Designing a nanobody against a cold shock domain protein

The surface covered by this nanobody, on a cold shock domain-containing protein from Actinomycetes, included an acidic loop and a group of aromatic side chains from a short helix and a second loop. All structures and binding outcomes described here were computed, with nothing measured at the bench.

Target sequence: MVQATVRQWDEDEGWGIIDSEETPGGCWANFSMIEMPGYRFLTAGDSVILEWEAGEQDGFDYVAVRITPSPETSKG

Starting nanobody: QVQLQESGGGLVQPGGSLRLSCIASGRTFDLLLMGWFRQVPGKERTFVSGIFWKGGRIYYVNSVKGRFTISRDRAKNTVYLQMNSLKPEDTAVYYCAAFLKSTREMYWGQGTQVTVSS

A model of the two together, with the target as the first chain:
């Protein structure tokens, strides 16, 4: 698991890109991978804890397995 | 505000199939997402599948991929969940869920029991 920052999030399609030192080029993620109740979305600039694996999705070399919002969400 | 009515649950043997339906009424012009969650007694509700209403983007929890298929009829404001190859661990109350974009609120149906047992 690694500290990461949300690059962008498409609220209308429920996916986005997360940046971390361990995932150069970006990590693809969708809302179902977010560990929180209810409808789940992120905002660009948010701090998260990222669990990732190697794999291709939409031109990215990394795919999220689990995303945990940080106790304090960074402001964008 | 939106009201949700589920149907289609029941008792079925392992390997069997069920089809759930959920019709939305009220502020359906504002739908962002419809889908299905499930809950086993003593545990929290967990995501099963969802469809983003405008573009039709679909997601599944890994444990149901290849077995469950979500679909929609936009004209009827209805979402369906075709559940095939059912397993005992699929036993739960299945809740239809909807998220409205402008209110940012989640709305739930009353739930329908699905029981997979020999």
């Amino acid at each position: 698991m690694v500290q990461a920052t949300v690059r962008q999030w498409d609220e209308d399609e429920g996916w986005g890109i997360i940046d971390s030192e361990e995932t150069p080029g970006g990590c693809w993620a969708n809302f179902s991978m977010i560990e929180m109740p209810g409808y789940r979305f992120l905002t660009a600039g948010d701090s998260v804890i990222l669990e990732w694996e190697a794999g291709e999705q939409d031109g990215f070399d990394y795919v999220a397995v689990r995303i945990t919002p940080s106790p304090e969400t960074s402001k964008g | 505000q939106v009201q949700l009515q589920e149907s289609g649950g029941g008792l079925v043997q392992p390997g069997g199939s069920l089809r759930l339906s959920c019709i939305a009424s009220g502020r359906t012009f504002d739908l962002l997402l419809m889908g299905w969650f499930r809950q086993v007694p003593g545990k929290e509700r967990t995501f099963v599948s969802g469809i983003f209403w405008k573009g039709g983007r679909i997601y599944y929890v890994n444990s149901v991929k290849g077995r469950f298929t979500i679909s929609r009829d936009r004209a009827k404001n209805t979402v369906y969940l075709q559940m095939n190859s059912l397993k005992p661990e699929d036993t739960a109350v299945y809740y239809c869920a909807a998220f409205l974009k402008s209110t940012r609120e989640m709305y739930w149906g009353q739930g329908t029991q699905v029981t997979v047992s020999s």

Residues are numbered sequentially along each chain, without an antibody numbering scheme. At the start, the binder's Arg57, Lys101 and Arg104 formed salt bridges with the target's Glu13, Asp12 and Glu11, respectively. The target's Phe31 and Tyr39 were covered by the binding loops (Leu33 in CDR1, Phe52 and Tyr59 in CDR2, Phe99 and Met106 in CDR3) and by framework Phe47. Each variant was made from, and compared with, the best design so far, called the parent sequence.

1. With phenylalanine 52 to tyrosine in CDR2 and arginine 104 to serine in CDR3, the modelled complex seemed much more loosely bound. Phe52 had lain against the target's Asp12, Glu13, Gly14, Phe31 and Tyr39, while Arg104 had paired with its Glu11. The variant could not be placed reliably, so a crowded hydroxyl and a lost salt bridge are only possible explanations.

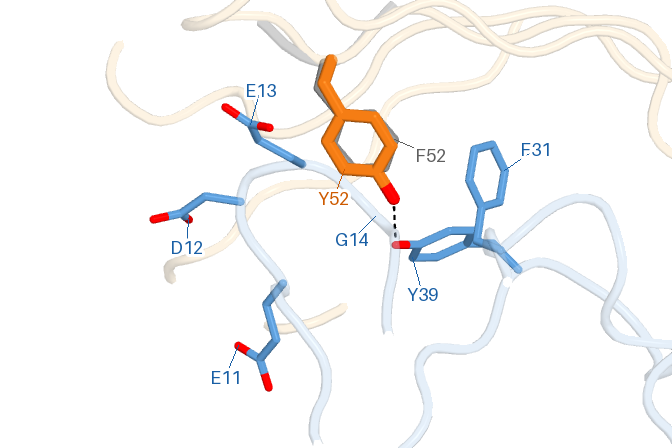
Phenylalanine 52 to tyrosine, with the old side chain in gray, the new one in orange and target residues, including Asp12, Phe31 and Tyr39, in blue. The close-ups each come from a single predicted structure, whose polar contacts are dashed; the text follows the consensus of the predictions, so the two can differ.

2. Here leucine 100 to glutamate and methionine 106 to valine, both in CDR3, raised predicted binding. Valine kept methionine's contacts with the target's Gly38 and Tyr39, and glutamate grazed that tyrosine where leucine had made no lasting contact. The binder's Leu32 also gained contact with target Glu11, and its Arg104 with target Tyr39, suggesting that the loops had settled more closely. Both mutations entered the parent sequence.

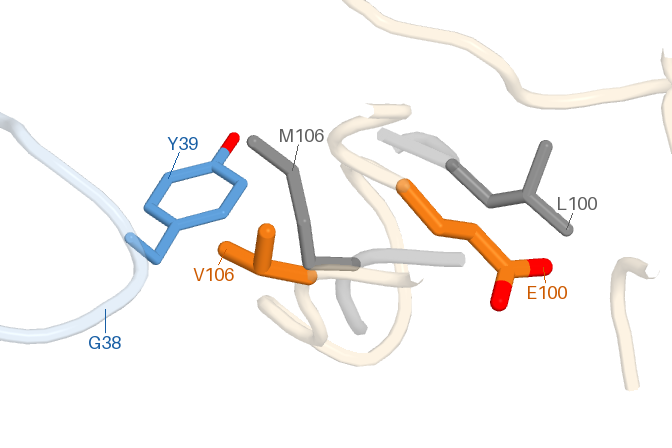
Methionine 106 to valine and leucine 100 to glutamate, beside target Gly38 and Tyr39.

3. For tyrosine 59 to histidine in CDR2 with lysine 101 to arginine in CDR3, computed affinity was far lower than the parent's. Tyr59 had hydrogen-bonded to the backbone of target Glu13 and Gly14, and Lys101 had paired with target Asp12. No dependable pose emerged to show what the replacements did.

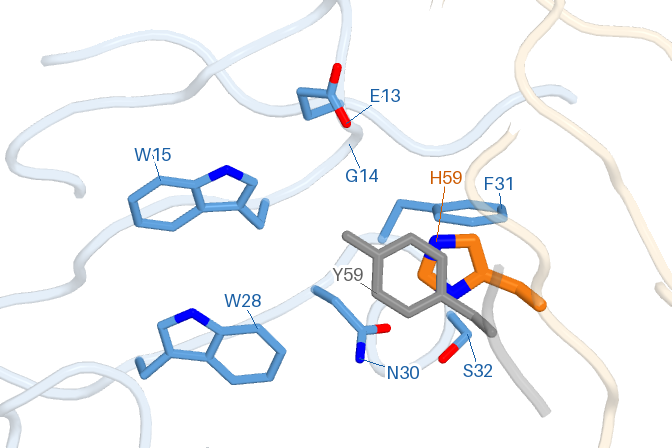
Tyrosine 59 to histidine, near target Glu13, Gly14, Asn30 and Phe31.

4. When introduced into this binder, tyrosine 59 to phenylalanine and arginine 104 to tyrosine were predicted to impair binding severely. The variant's placement was uncertain, but the chemistry suggests a cause. Phenylalanine lacks a hydroxyl to offer the target backbone, and tyrosine lacks the charge that had paired Arg104 with target Glu11.

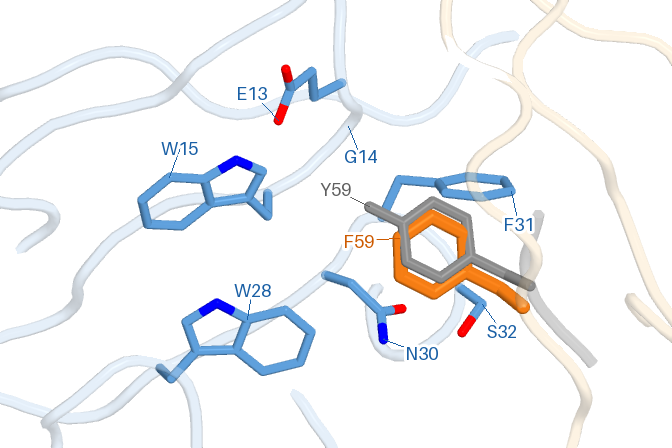
Tyrosine 59 to phenylalanine, near target Glu13, Gly14, Trp28 and Phe31.

5. Arginine 57 to tyrosine with tyrosine 59 to leucine, both in CDR2, amounted to a large downgrade in predicted binding. The pair removed the charge facing target Glu13 and the hydroxyl suited to bonding with its backbone. This may have loosened the hold on the acidic loop, though there was no trustworthy pose to confirm it.

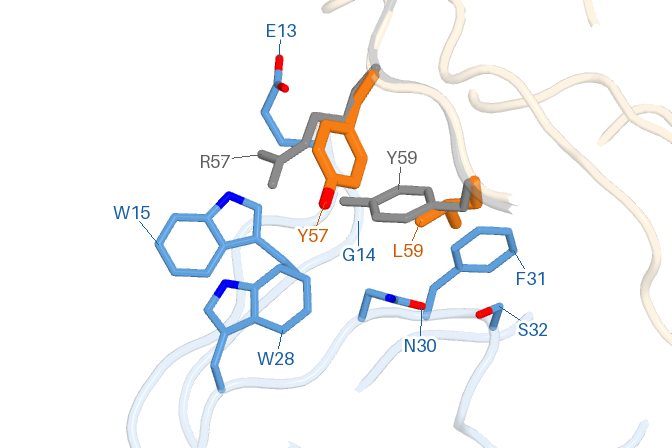
Tyrosine 59 to leucine and arginine 57 to tyrosine, laid onto the parent's pose beside target Glu13, Trp28 and Phe31.

6. With glycine 55 to arginine in CDR2 and phenylalanine 99 to tyrosine in CDR3, affinity was estimated to be higher than the parent's. Glycine had only brushed target Glu13, whereas arginine lay against it and formed a salt bridge. Tyr99 kept the old ring's contacts with target Tyr39 and Arg40 and added Phe31, while the binder's Lys54 gained contact with target Asp12. Either mutation could have helped, and both were carried forward.

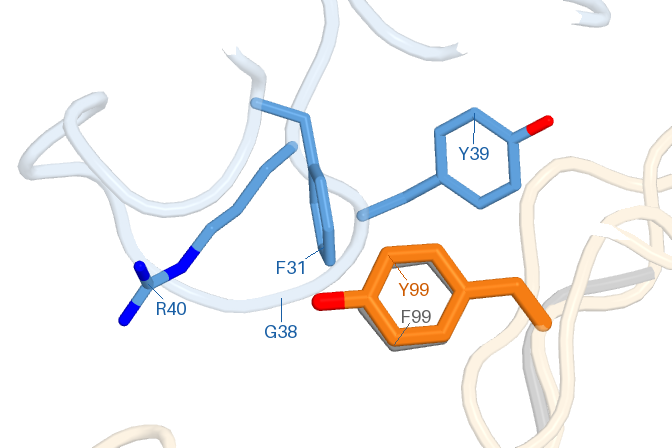
Phenylalanine 99 to tyrosine, among target Phe31, Gly38, Tyr39 and Arg40.

7. With leucine 32 to phenylalanine in CDR1 and lysine 101 to arginine, the predicted complex seemed far more loosely bound. Phenylalanine kept leucine's contact with target Tyr39 but lost Glu11. Arginine formed salt bridges to target Glu11 and Asp12, where lysine had bridged only to Asp12. These contacts did not explain so large a drop.

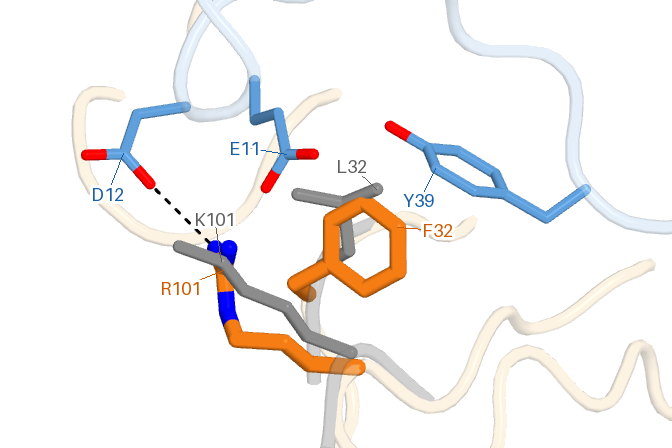
Leucine 32 to phenylalanine and lysine 101 to arginine, with target Glu11, Asp12 and Tyr39.

8. Here phenylalanine 52 to alanine and arginine 104 to proline sharply lowered computed binding, and left the pose unresolved. Alanine was probably too small to replace a ring lying between the target's acidic loop and Phe31. Proline could not maintain the salt bridge to target Glu11 and may also have distorted CDR3.

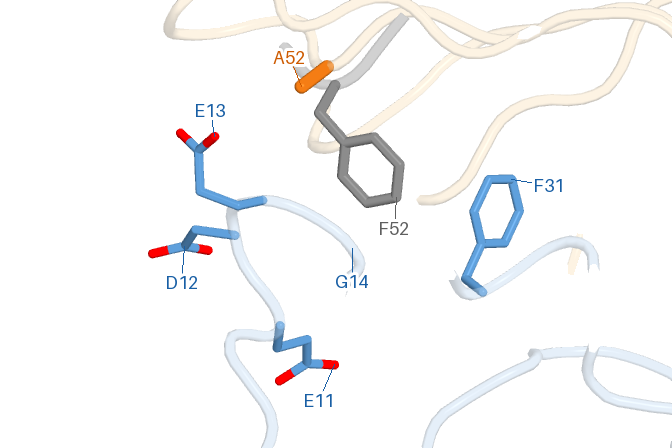
Phenylalanine 52 to alanine, laid onto the parent's pose near target Asp12, Glu13, Gly14 and Phe31.

9. For tyrosine 59 to histidine with tyrosine 99 to arginine, predicted affinity fell far below the parent's. His59 kept the hydrogen bond to the target's Glu13 backbone and added one to Asn30, but lost Trp28. Arg99 bonded to the target's Gly38 backbone and still met Tyr39, but gave up Phe31 and Arg40. The new hydrogen bonds apparently did not make up for the lost packing.

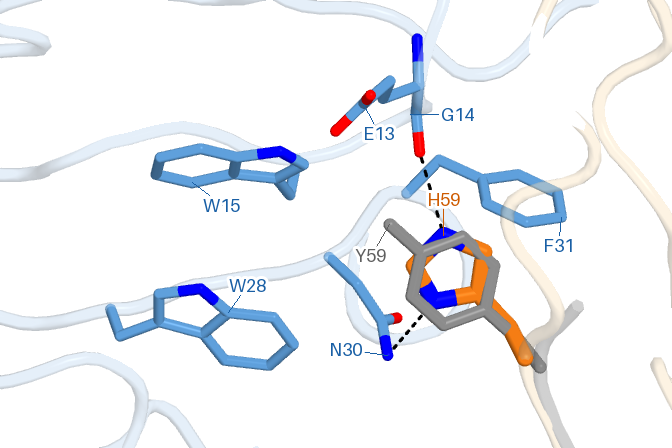
Tyrosine 59 to histidine, beside target Glu13, Trp28, Asn30 and Phe31.

10. Introduced together, arginine 55 to tyrosine and tyrosine 59 to phenylalanine greatly impaired modelled binding. Tyr55 rested on target Asp12 and Glu13 without the former salt bridge. Phe59 touched target Gly14, Trp28 and Asn30, but lost Phe31 and the hydrogen bond to the Glu13 backbone. This suggests that the acidic loop needed polar partners as well as cover.

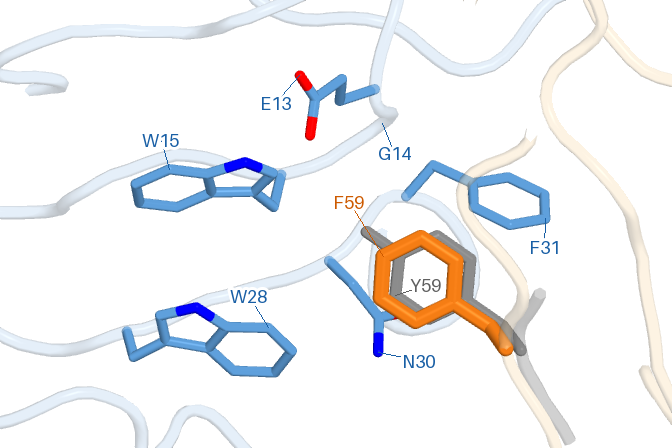
Tyrosine 59 to phenylalanine, with target Glu13, Gly14, Trp28 and Asn30.

11. Phenylalanine 52 to asparagine with valine 106 to asparagine was a major downgrade to expected binding. Asn52 traded the ring's broad packing for a hydrogen bond to the target's Asp12 backbone. Asn106 stayed against target Gly38 and Tyr39 and bonded to the latter's backbone. The binder also shifted, and its Lys54 lost a salt bridge to target Asp12, perhaps because the Phe52 ring had helped seat CDR2.

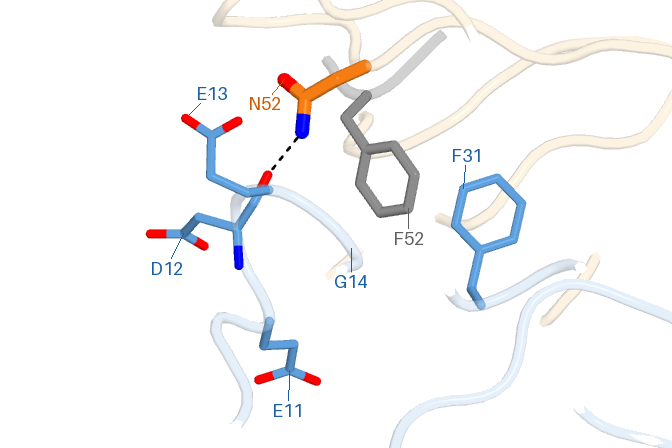
Phenylalanine 52 to asparagine, near target Asp12, Glu13, Gly14 and Phe31.

12. With tyrosine 59 to isoleucine and tyrosine 99 to threonine, affinity was estimated to be much lower than the parent's. Ile59 retained only target Asn30, and Thr99 met target Phe41 in place of Phe31, Tyr39 and Arg40. The binder moved, and its Arg57 lost salt bridges to target Glu13 and Asp58. The smaller, branched side chains probably could not fill the space the rings had occupied.

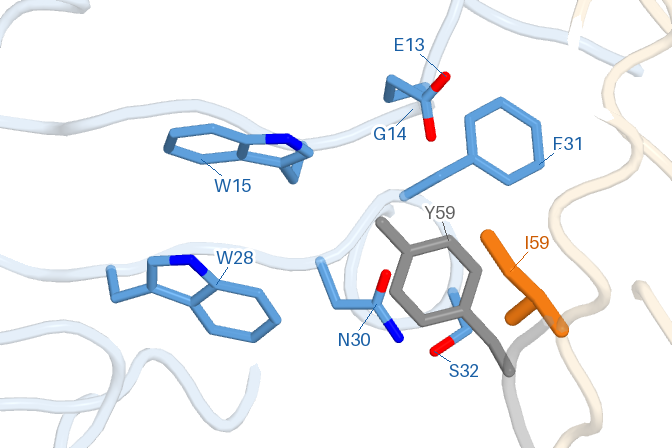
Tyrosine 59 to isoleucine, beside target Glu13, Trp28, Asn30 and Phe31.

13. With leucine 33 to isoleucine in CDR1 and arginine 57 to serine, the computed complex seemed much more loosely bound. Isoleucine still touched target Phe31, although the binder's Tyr59 no longer did. Serine scarcely reached target Glu13, where arginine had bridged to both Glu13 and Asp58. The lost charge is a likely cause, but a contribution from isoleucine cannot be excluded.

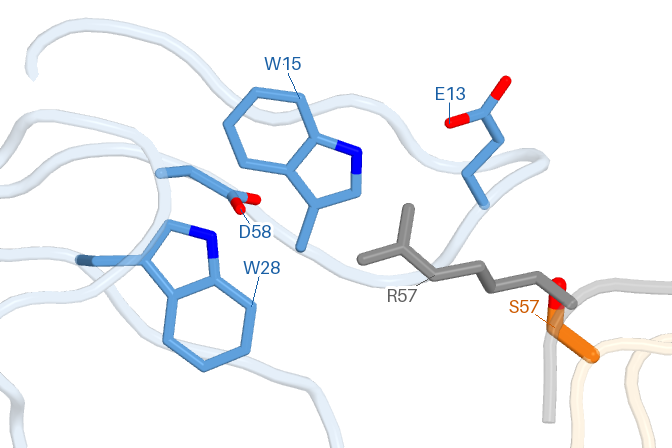
Arginine 57 to serine, with target Glu13, Trp15, Trp28 and Asp58.

14. Here tyrosine 59 to phenylalanine and tyrosine 99 to glutamate lowered predicted binding steeply, with no reliable pose to inspect. Position 59 again lost its hydroxyl. At position 99, a ring that had rested on target Phe31, Tyr39 and Arg40 became a negative charge, plausibly a poor match for an aromatic patch near an acidic loop.

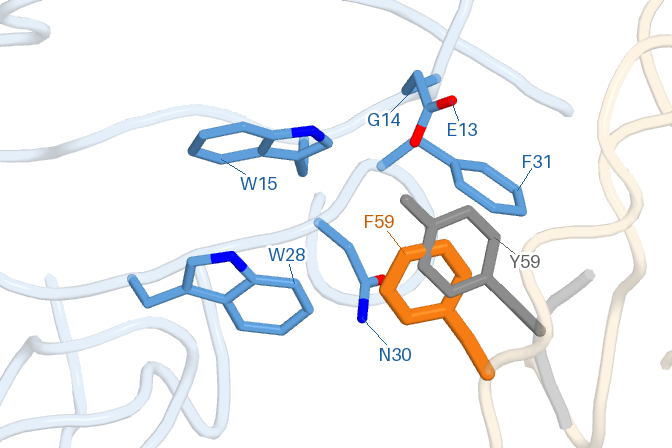
Tyrosine 59 to phenylalanine, among target Glu13, Trp28, Asn30 and Phe31.

15. For tyrosine 99 to glutamine with arginine 104 to isoleucine, modelled affinity was far lower than the parent's. Unlike the ring it replaced, glutamine made no persistent contact. Isoleucine kept target Phe41 but lost Tyr39 and the salt bridge to Glu11. CDR3 thus appeared to lose its hold on both the aromatic and the acidic parts of the site.

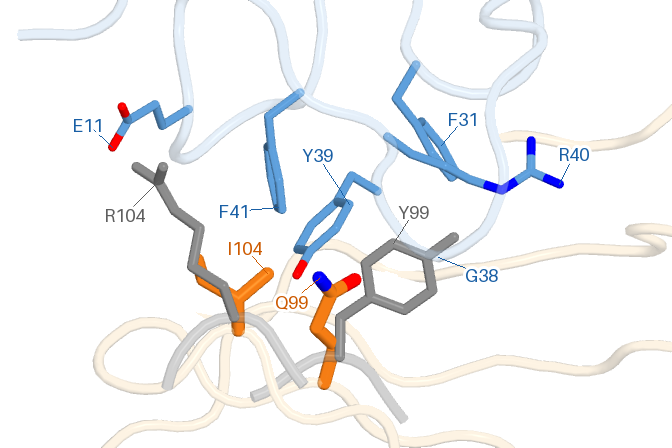
Tyrosine 99 to glutamine and arginine 104 to isoleucine, near target Glu11, Phe31, Tyr39 and Phe41.

16. When introduced into the parent sequence, tyrosine 99 to phenylalanine and glutamate 100 to leucine impaired predicted binding. Both restored starting residues. Phe99 kept target Phe31 and Tyr39 but lost Arg40, while Leu100 gained a hydrogen bond from its backbone to target Tyr39. The binder's Arg57 also parted from target Asp58, and its Val106 from target Gly38. Keeping a ring at position 99 may explain why this loss was milder than the others.

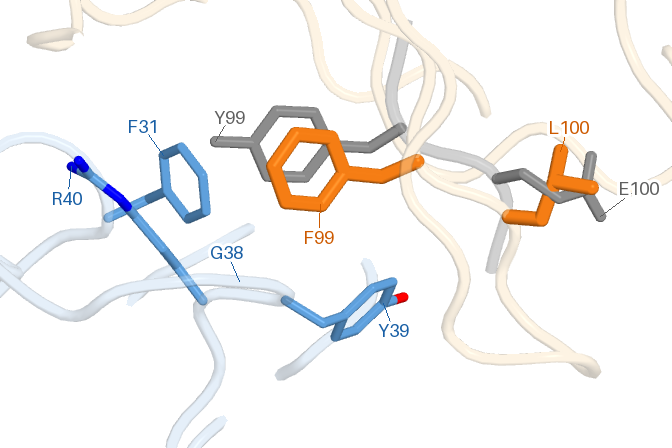
Tyrosine 99 to phenylalanine and glutamate 100 to leucine, with target Phe31, Gly38, Tyr39 and Arg40.

17. Phenylalanine 29 to serine in CDR1 with serine 102 to arginine in CDR3 was an upgrade to predicted binding. Neither position touched the target consistently before or after, so contacts did not explain the gain. Longer-range attraction to the acidic target or altered loop shape are possibilities. Both mutations were kept.

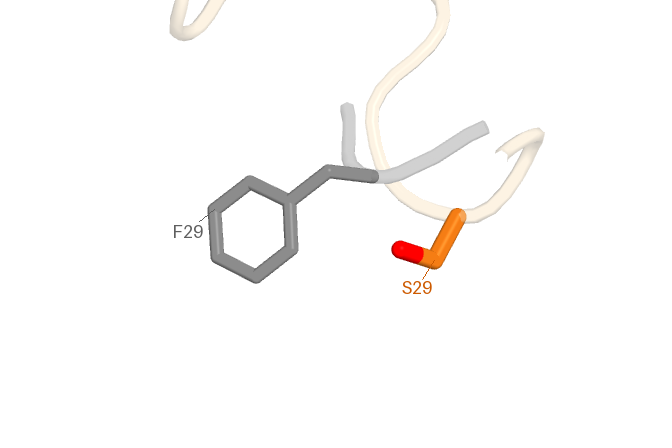
Phenylalanine 29 to serine, with no target residue near enough to be drawn.

Variant 17 was the best design overall, and was predicted to bind far better than the starting nanobody. It carried Glu100 and Val106 from variant 2, Arg55 and Tyr99 from variant 6, and its own Ser29 and Arg102.

Final nanobody: QVQLQESGGGLVQPGGSLRLSCIASGRTSDLLLMGWFRQVPGKERTFVSGIFWKRGRIYYVNSVKGRFTISRDRAKNTVYLQMNSLKPEDTAVYYCAAYEKRTREVYWGQGTQVTVSS

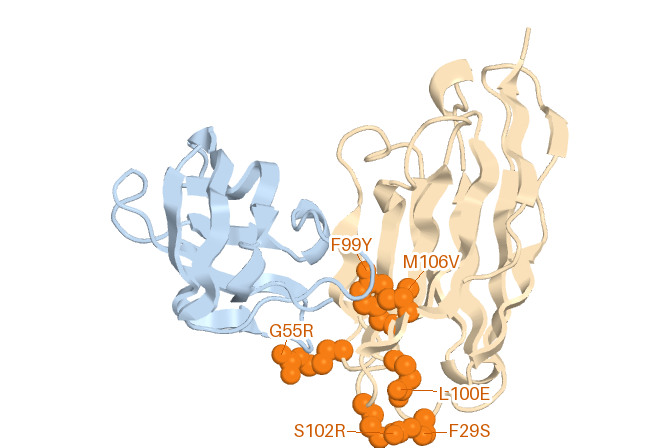
The whole final complex, with the target in pale blue, the binder in pale orange and side chains that differ from the start as orange spheres.

Because mutations always came in pairs, preferences at single positions remain inferences. Along the target's acidic loop, the predictions favored long, positively charged side chains: binder Arg104 facing Glu11, Lys54 and Lys101 facing Asp12, and Arg55 and Arg57 facing Glu13. Retaining charge was no guarantee, since both variants with arginine at position 101 fared badly.

Against the target's aromatic patch, the predictions favored rings. The binder's Phe52 spanned the acidic loop and target Phe31, and its Tyr99 covered target Phe31, Tyr39 and Arg40. Its Tyr59 combined packing with a hydrogen bond to the target's Glu13 backbone, and every variant that replaced it did much worse. The binder's Leu32, Leu33, Phe47 and Val106 supplied the surrounding hydrophobic contacts.

For a new binder, the predictions favor keeping phenylalanine at 52, tyrosines at 59 and 99, and the positive charges around them. They argue against neutralizing positions 55, 57 or 104, and against trading those rings for small, aliphatic or charged side chains, even when the replacement offers a new hydrogen bond.